Designing a minibinder against a halobacterial output domain

The binder covers a target surface made of a helical stretch, the loop after it and the exposed edge of a neighbouring strand. The target is the Halobacterial output domain-containing protein from Haloarculaceae, and the sequence used may be just one domain of it.

Target sequence: MPREPSDDDEQRGDPPGIVRAQIEPRSETADNEFLELVARLEGVDTTELPSLYREVNHTIENLFKTPPSSAAQMEVAFSYSGYRVTIDQRGNVKLVRVDDSGTA

Starting binder: EFELAAALDPGGGNTIYFRSRGGSLDALLSFLASFLEAAEEEAEEEEDEEEEEESREFYRRFRRLYEEVKELVEREREEEED

Here is the predicted structure of the unmutated complex.
Amino acid sequence: MPREPSDDDEQRGDPPGIVRAQIEPRSETADNEFLELVARLEGVDTTELPSLYREVNHTIENLFKTPPSSAAQMEVAFSYSGYRVTIDQRGNVKLVRVDDSGTA
Amino acid sequence: EFELAAALDPGGGNTIYFRSRGGSLDALLSFLASFLEAAEEEAEEEEDEEEEEESREFYRRFRRLYEEVKELVEREREEEED
């Protein structure tokens, strides 16, 4: 039987500036897990990061607190700490480094 | 496969997008309603008055987005009834 190509694709690694991670899709812990992820990427303590609350309010927590049905396949996207972030209902996180081209 | 997006701009250069890849306007509306209710409850729990006021501004803008989506759903239903 012919095999579908699949296993070797996992070794292609992400382009520079893209990070993918998994957090637990639990409203109680998701904000903290996300902050720790970003702090690790930036090489700082979480206390040195911008206020998550001020940037996005409780968007991450609320995605998991009263999630829509899985059929909706909801995602939220926002900017935080120089990254464009996407988080889905399963806790998959994608961070894309954003160039600072508009500050001049 | 179907994608529906709505955008929320809190007025400071951080635009939050909500996307439903498998949903309809009804699914997006239901999600936004649940999200609005949770955001309002958490804003009321803030002890810092400055953060409480910022949460109210975010909530107000989020409610505006919800009303826009709700209007789209109602407009579709009115076209069928007419």

All structures and outcomes here are computed, and none has been checked by experiment. The 82-residue binder pairs its second strand with the target's strand and lays its two helices against the target's helix and loop. Each round makes replacements in the baseline, the best binder so far, and is compared with it.

Round 1. F18I/R19V/R21T/A27M alters the second strand, the following loop and the first helix. Binder Phe18 rests on target Thr59 and Val76, Arg19 and Arg21 make backbone hydrogen bonds to target Glu75, Ala72 and Gln73, and Ala27 touches target Ala72. My read is a probable loss in predicted affinity. The variant cannot be placed reliably on the target, so no single replacement can be blamed.

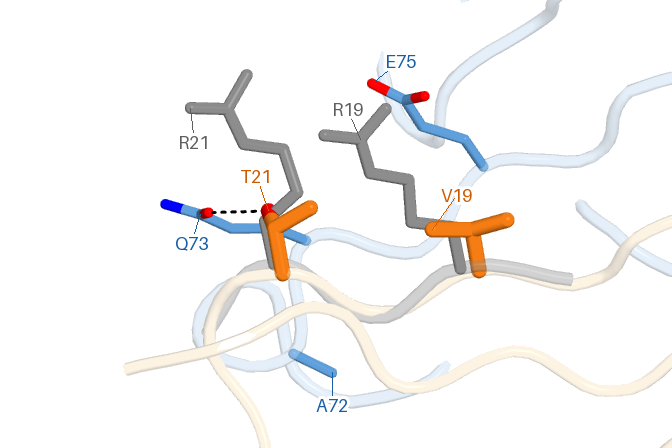
R21T and R19V near target Ala72, Gln73 and Glu75, with old side chains in gray, new ones in orange and target residues in blue. Each close-up shows one of several predicted models, with close polar atoms joined by dashes; only those that persist from model to model count as bonds in the text.

Round 2. A27I enlarges the first-helix residue that touches target Ala72. Scoring suggests essentially unchanged binding. Ile27 only grazes target Pro68 and Ala72, so the extra hydrocarbon seems to find little to bury.

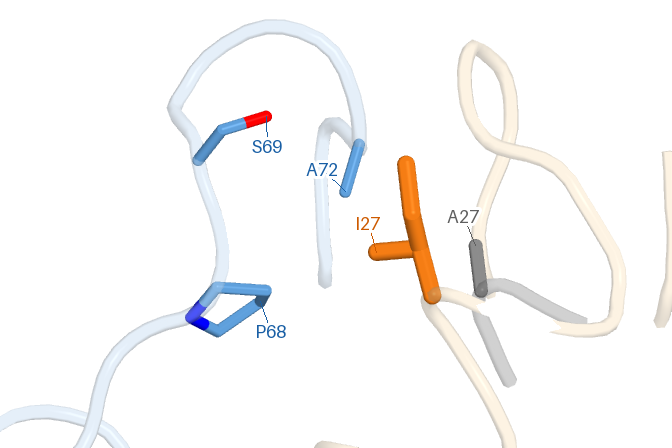
A27I beside target Pro68, Ser69 and Ala72.

Round 3. E41A/E54K removes an acid from each binder helix: Glu41 brushes target Lys65, and Glu54 brushes target Arg54. The pair is predicted to roughly match the baseline. Ala41 has no lasting contact, and Lys54 puts a positive charge near the target's arginine. Both sites may be too exposed for charge to matter much.

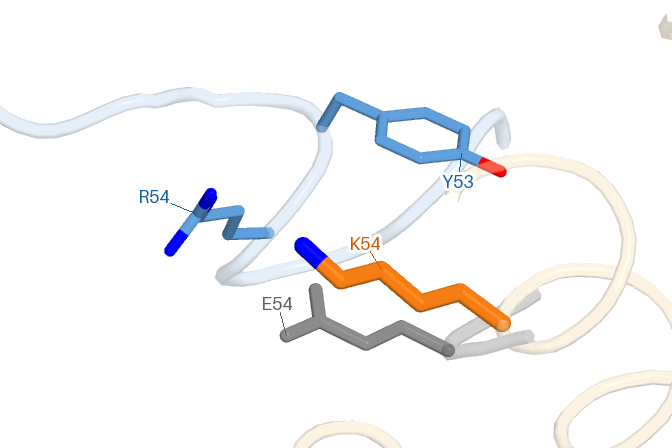
E54K beside target Tyr53 and Arg54.

Round 4. T15N/R19S/G23I/E42L starts from binder Thr15 and Arg19, whose backbones bond to target Arg84 and Glu75, loop Gly23, which has no steady partner, and first-helix Glu42, which bonds to target His58 near Glu61. Set against the baseline, the variant is a weaker binder in the prediction. No dependable pose emerges, leaving the cause open.

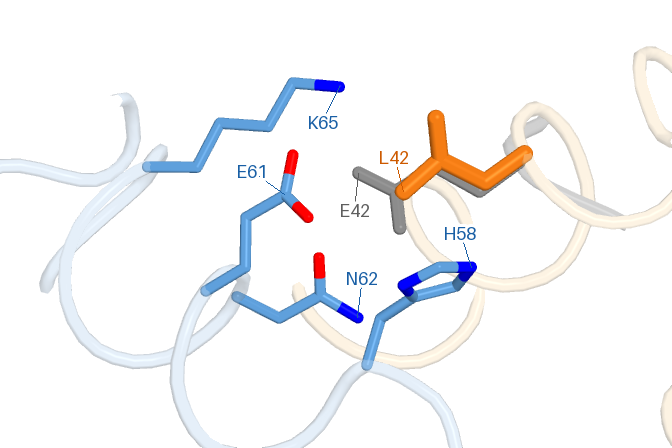
E42L near target His58, Glu61, Asn62 and Lys65, with the variant laid onto the earlier pose.

Round 5. Y17T/A38L/E41Q/E42Q replaces binder Tyr17, which pairs with target Ala77 and leans on Arg84, and three first-helix residues. Ala38 and Glu41 skim the target's Asn62/Lys65 patch, and Glu42 bonds to target His58. This reads as a gain in predicted affinity, and all four are carried forward. Thr17 keeps the backbone pairing, Leu38 reaches target Asn62 and Lys65, and Gln42 rests on His58 without a negative charge near target Glu61. Better filling and less repulsion are both plausible contributors.

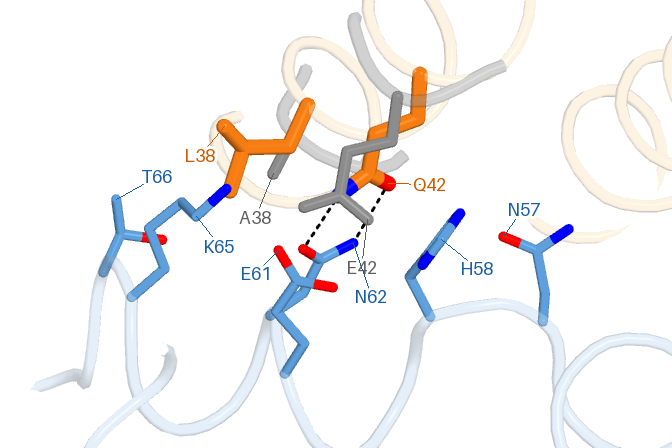
E42Q and A38L beside target His58, Glu61, Asn62 and Lys65.

Round 6. T17E/L38A changes binder Thr17, paired with target Ala77, and shortens Leu38, which lies on target Asn62 and Lys65. Scoring suggests about the same binding. Glu17 keeps the pairing, which needs only backbone atoms, while Ala38 gives up most of the leucine's contact. Unless the effects cancel, Leu38 is unlikely to explain the previous gain alone.

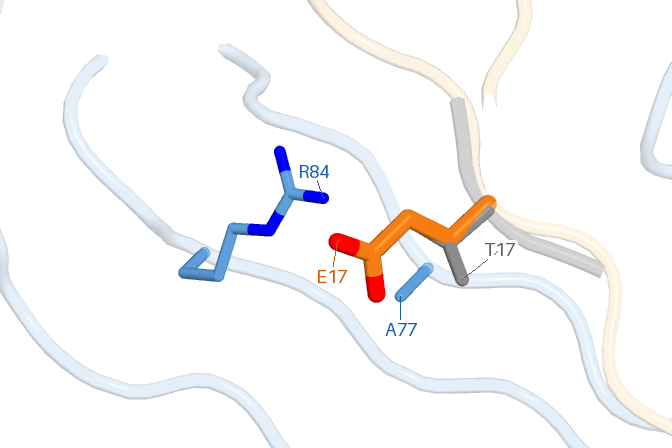
T17E beside target Ala77 and Arg84.

Round 7. S24T/E81A changes a loop residue and one near the binder's end, neither in steady contact with the target. The set is predicted to perform much like the baseline. Both new side chains also stay clear of the target, which fits the result.

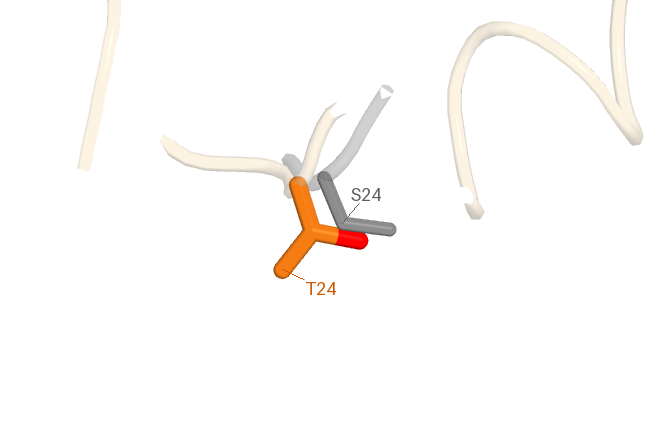
S24T, with no target residue close enough to draw.

Round 8. F58D puts an acid in place of the second-helix ring that lies against target Val56 and Asn57. The variant is expected to bind more weakly than the baseline. Asp58 scarcely reaches Asn57, and binder Phe18 loses contact with target Thr59. A short, charged side chain probably cannot supply the nonpolar cover that the ring gives.

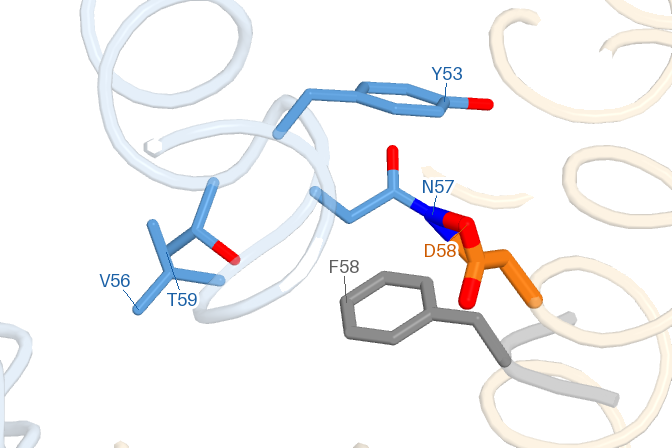
F58D beside target Tyr53, Val56, Asn57 and Thr59.

Round 9. T17F/S20L/G22E/Q42T involves binder Thr17, paired with target Ala77, Ser20 and Gly22, both bonded to the backbone of target Ala72, and Gln42, resting on target His58. I read this as a probable drop in predicted affinity. Leu20 trades its hydrogen bond for packing on target Ala72 and Met74, and Thr42 bonds to His58. Meanwhile binder Arg21 loses its backbone bond to target Gln73, and Leu28 leaves Met74. Disturbance around the binder's loop may outweigh the added contacts.

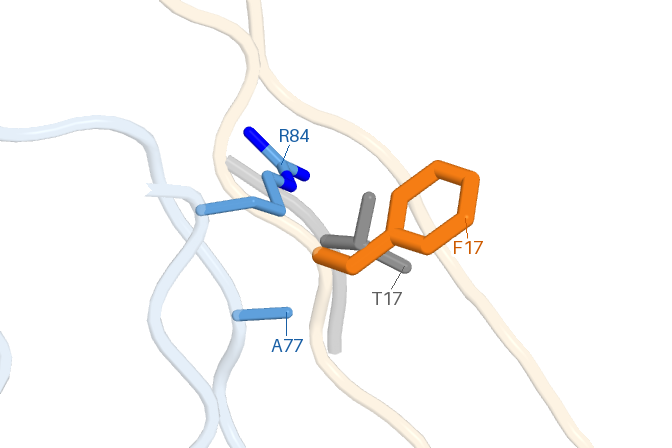
T17F beside target Ala77 and Arg84.

Round 10. R21Y replaces the loop arginine that forms a salt bridge with target Glu75 and backbone bonds with Ala72 and Gln73. Scoring suggests little change in binding. Tyr21 keeps both backbone bonds and hydrogen-bonds to Glu75, so a positive charge appears dispensable here.

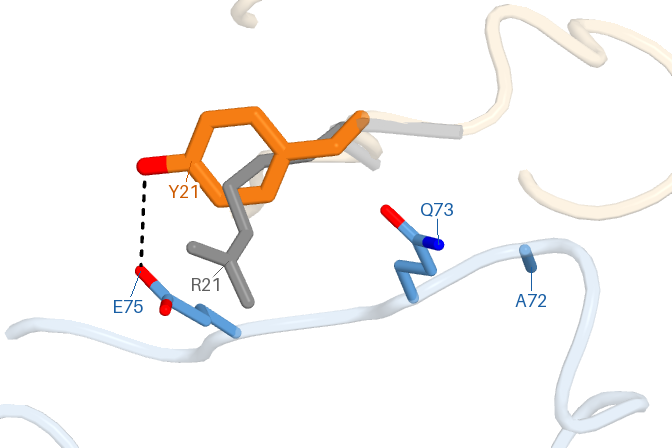
R21Y beside target Ala72, Gln73 and Glu75.

Round 11. G12S/A27N/S55D changes binder Gly12, a loop residue without a steady contact, Ala27, which skims target Pro68 and Ala72, and second-helix Ser55, bonded to target Tyr53. The set is predicted to outperform the baseline and takes its place. Ser12 bonds to the backbone of target Glu55, and Asn27 settles against target Ala72. Binder Asp55 bonds to target Tyr53, Asn57 and His58. A carboxylate can accept several hydrogen bonds at once, which may suit this polar cluster, though the three replacements share the credit.

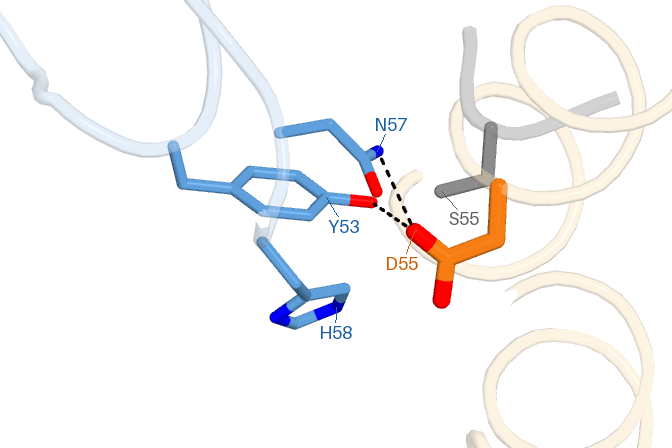
S55D beside target Tyr53, Asn57 and His58.

Round 12. P10D/L28I/F35Y alters first-strand Pro10, which brushes target Glu55 and Val56, and two first-helix residues: Leu28 on target Met74, and Phe35 on target Thr59 and Asn62. Against the baseline, this is a much weaker binder by prediction. Ile28 nearly loses Met74, Asp10 sits near the like-charged target Glu55, and Tyr35 adds hydrogen bonds to Thr59. Looser packing, repulsion or the cost of burying a hydroxyl could each contribute.

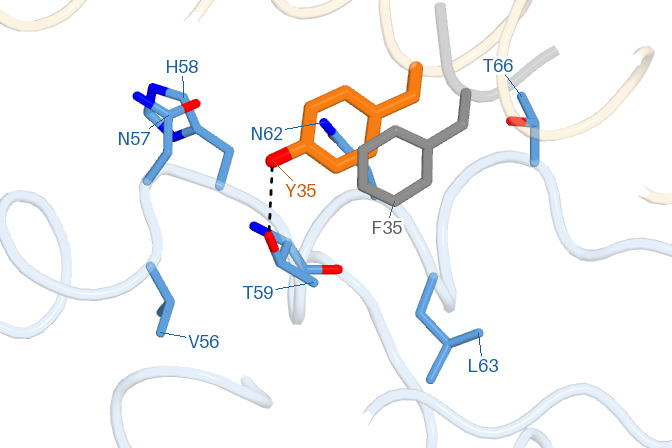
F35Y beside target Thr59, Asn62 and Leu63.

Round 13. F18L/E51Y/D55N replaces binder Phe18, on target Thr59 and Val76, Glu51, against target Tyr53, and Asp55, bonded to target Tyr53, Asn57 and His58. My read is a large loss in predicted affinity. Leu18 holds only Val76, Tyr51 turns to target Arg54, and Asn55 keeps only its bond to Tyr53. Thinning the nonpolar core and the polar cluster together is a likely explanation.

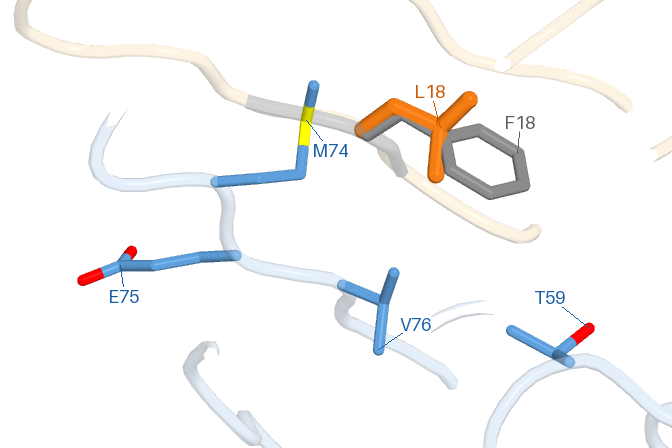
F18L beside target Thr59, Met74, Glu75 and Val76.

Round 14. T15W/G22Q/D55F enlarges binder Thr15, whose backbone bonds to target Arg84, Gly22, which skims target Ala72 and Gln73, and Asp55 at the polar cluster. Scoring suggests far poorer binding. Trp15 adds packing on Arg84 and Gln22 makes only glancing contact, while Phe55 loses all the aspartate's hydrogen bonds. That loss is a likely cause, although this round does not isolate it.

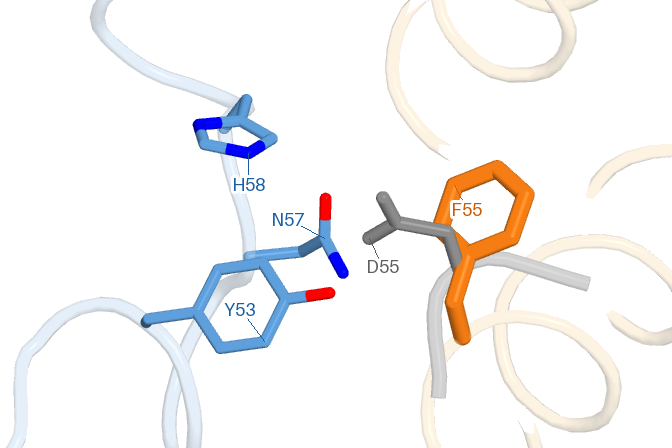
D55F beside target Tyr53, Asn57 and His58.

Round 15. L8V shortens a first-strand residue that has no steady contact with the target. It is predicted to underperform the baseline. Val8 makes no contact either, and the small shifts elsewhere do not explain the result.

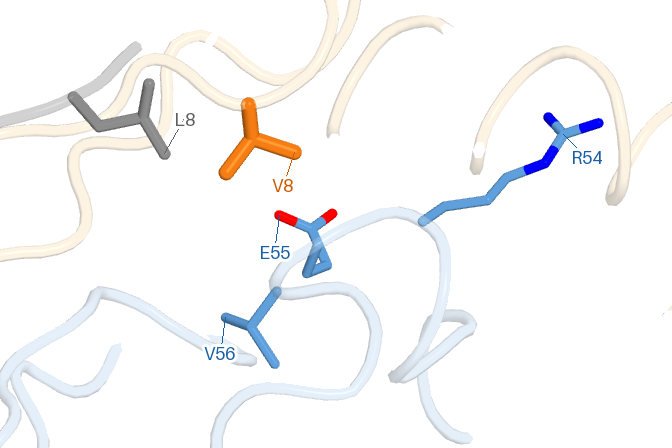
L8V near target Arg54, Glu55 and Val56, with the old binder laid onto the new pose.

Round 16. E37N removes a charge from a first-helix position that does not engage the target. Compared with the baseline, the variant is a weaker binder as modelled. Asn37 also stays away from the target. Asparagine favors helices less than glutamate does, so the effect may act through the binder's own fold.

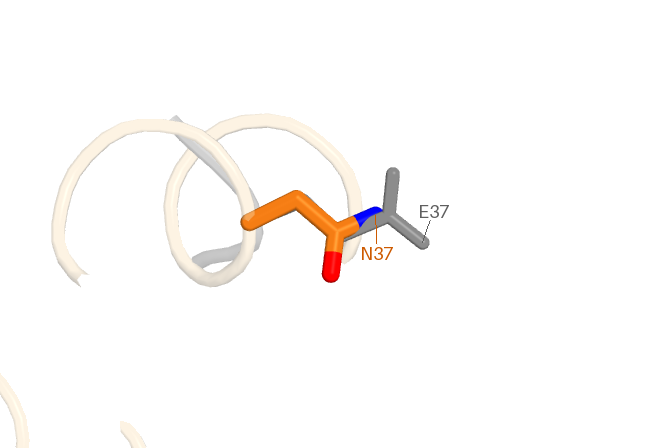
E37N, with no target residue close enough to draw.

Round 17. L32Y puts an aromatic ring at a first-helix position with no steady target contact. This reads as a large gain in predicted affinity, and the variant becomes the baseline. Tyr32 itself only brushes target Met74, but binder Ser20 now packs on target Ala72 instead of bonding to it, and Asn27 bonds to the backbone of target Ser69. The ring may reseat this end of the binder, since its direct contact seems too small to explain the gain.

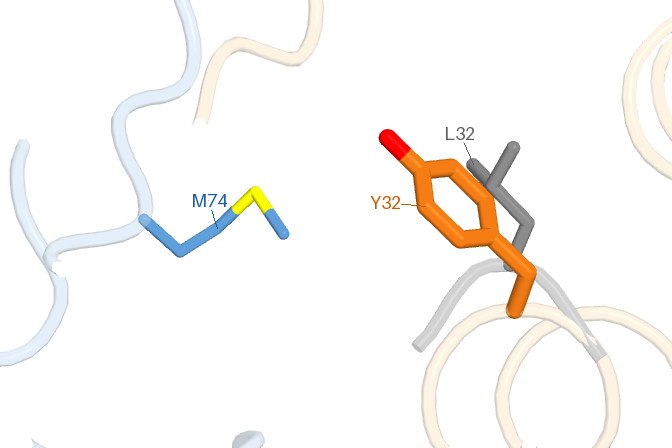
L32Y beside target Met74.

Round 18. D55F now comes alone, replacing the binder aspartate that bonds to target Tyr53 and Asn57. Scoring suggests much poorer binding. Phe55 lies against target Tyr53, Asn57 and His58 but makes no hydrogen bonds, and binder Glu54 loses contact with Tyr53. Bulk apparently cannot stand in for polar pairing here, which agrees with round 14.

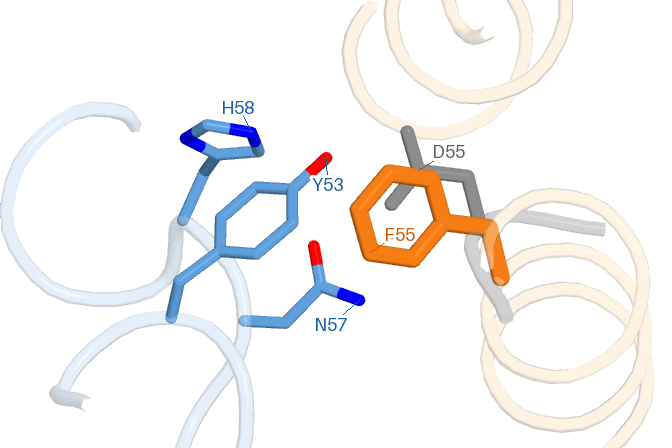
D55F as a single replacement, beside target Tyr53, Asn57 and His58.

Round 19. P10S/E80A changes binder Pro10, which grazes target Glu55, and Glu80, which has no steady contact near the chain's end. The pair is predicted to outperform the baseline and is kept. Ser10 bonds to the backbone of target Glu55, and binder Asn14 regains a bond to that residue. Unlike proline, serine can donate hydrogen bonds, making it the likelier contributor, though Ala80 is not tested separately.

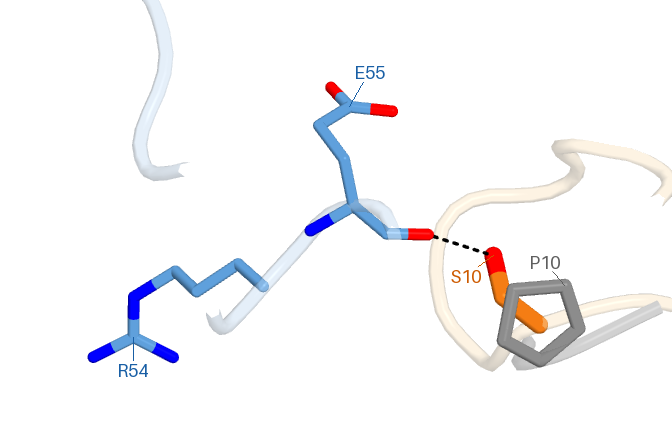
P10S beside target Arg54 and Glu55.

The best design overall carries P10S/G12S/Y17T/A27N/L32Y/A38L/E41Q/E42Q/S55D/E80A. It is predicted to bind far better than the starting binder, and its interface is modelled with confidence.

Final binder: EFELAAALDSGSGNTITFRSRGGSLDNLLSFYASFLELAEQQAEEEEDEEEEEEDREFYRRFRRLYEEVKELVEREREEAED

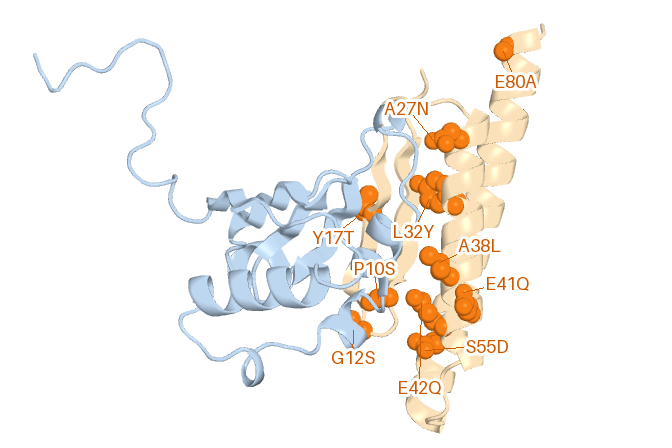
The final complex, with the target in pale blue, the binder in pale orange and side chains that differ from the start as orange spheres.

The predictions favor a binder that pairs its backbone with target Glu75 and Ala77, using binder positions 19 and 17, and continues those bonds into the target's loop at Ala72. Side-chain identity appears flexible at binder positions 17 and 21.

Beside that strand, they favor nonpolar and aromatic cover. Binder Phe18, Phe31 and Phe35 together cover target Thr59, Leu63, Met74 and Val76, while Phe58 lies on target Asn57. Tyr32, next to target Met74, is the one replacement that gives a large predicted gain by itself.

Around the rim, they favor compact polar side chains: binder Asp55 at target Tyr53 and Asn57, Ser10, Ser12 and Asn14 around target Glu55, and Asn27 at target Ser69. Neutral Gln42 fits beside target His58, although its contribution is not isolated.

The clearest things to avoid, by these predictions, are phenylalanine at binder position 55 and aspartate at 58. Sets that alter Phe18, Arg19 or Phe35 also fare poorly, though the blame is shared. Binder Leu8 and Glu37 are best retained too, since replacing either lowers predicted binding even though neither steadily touches the target.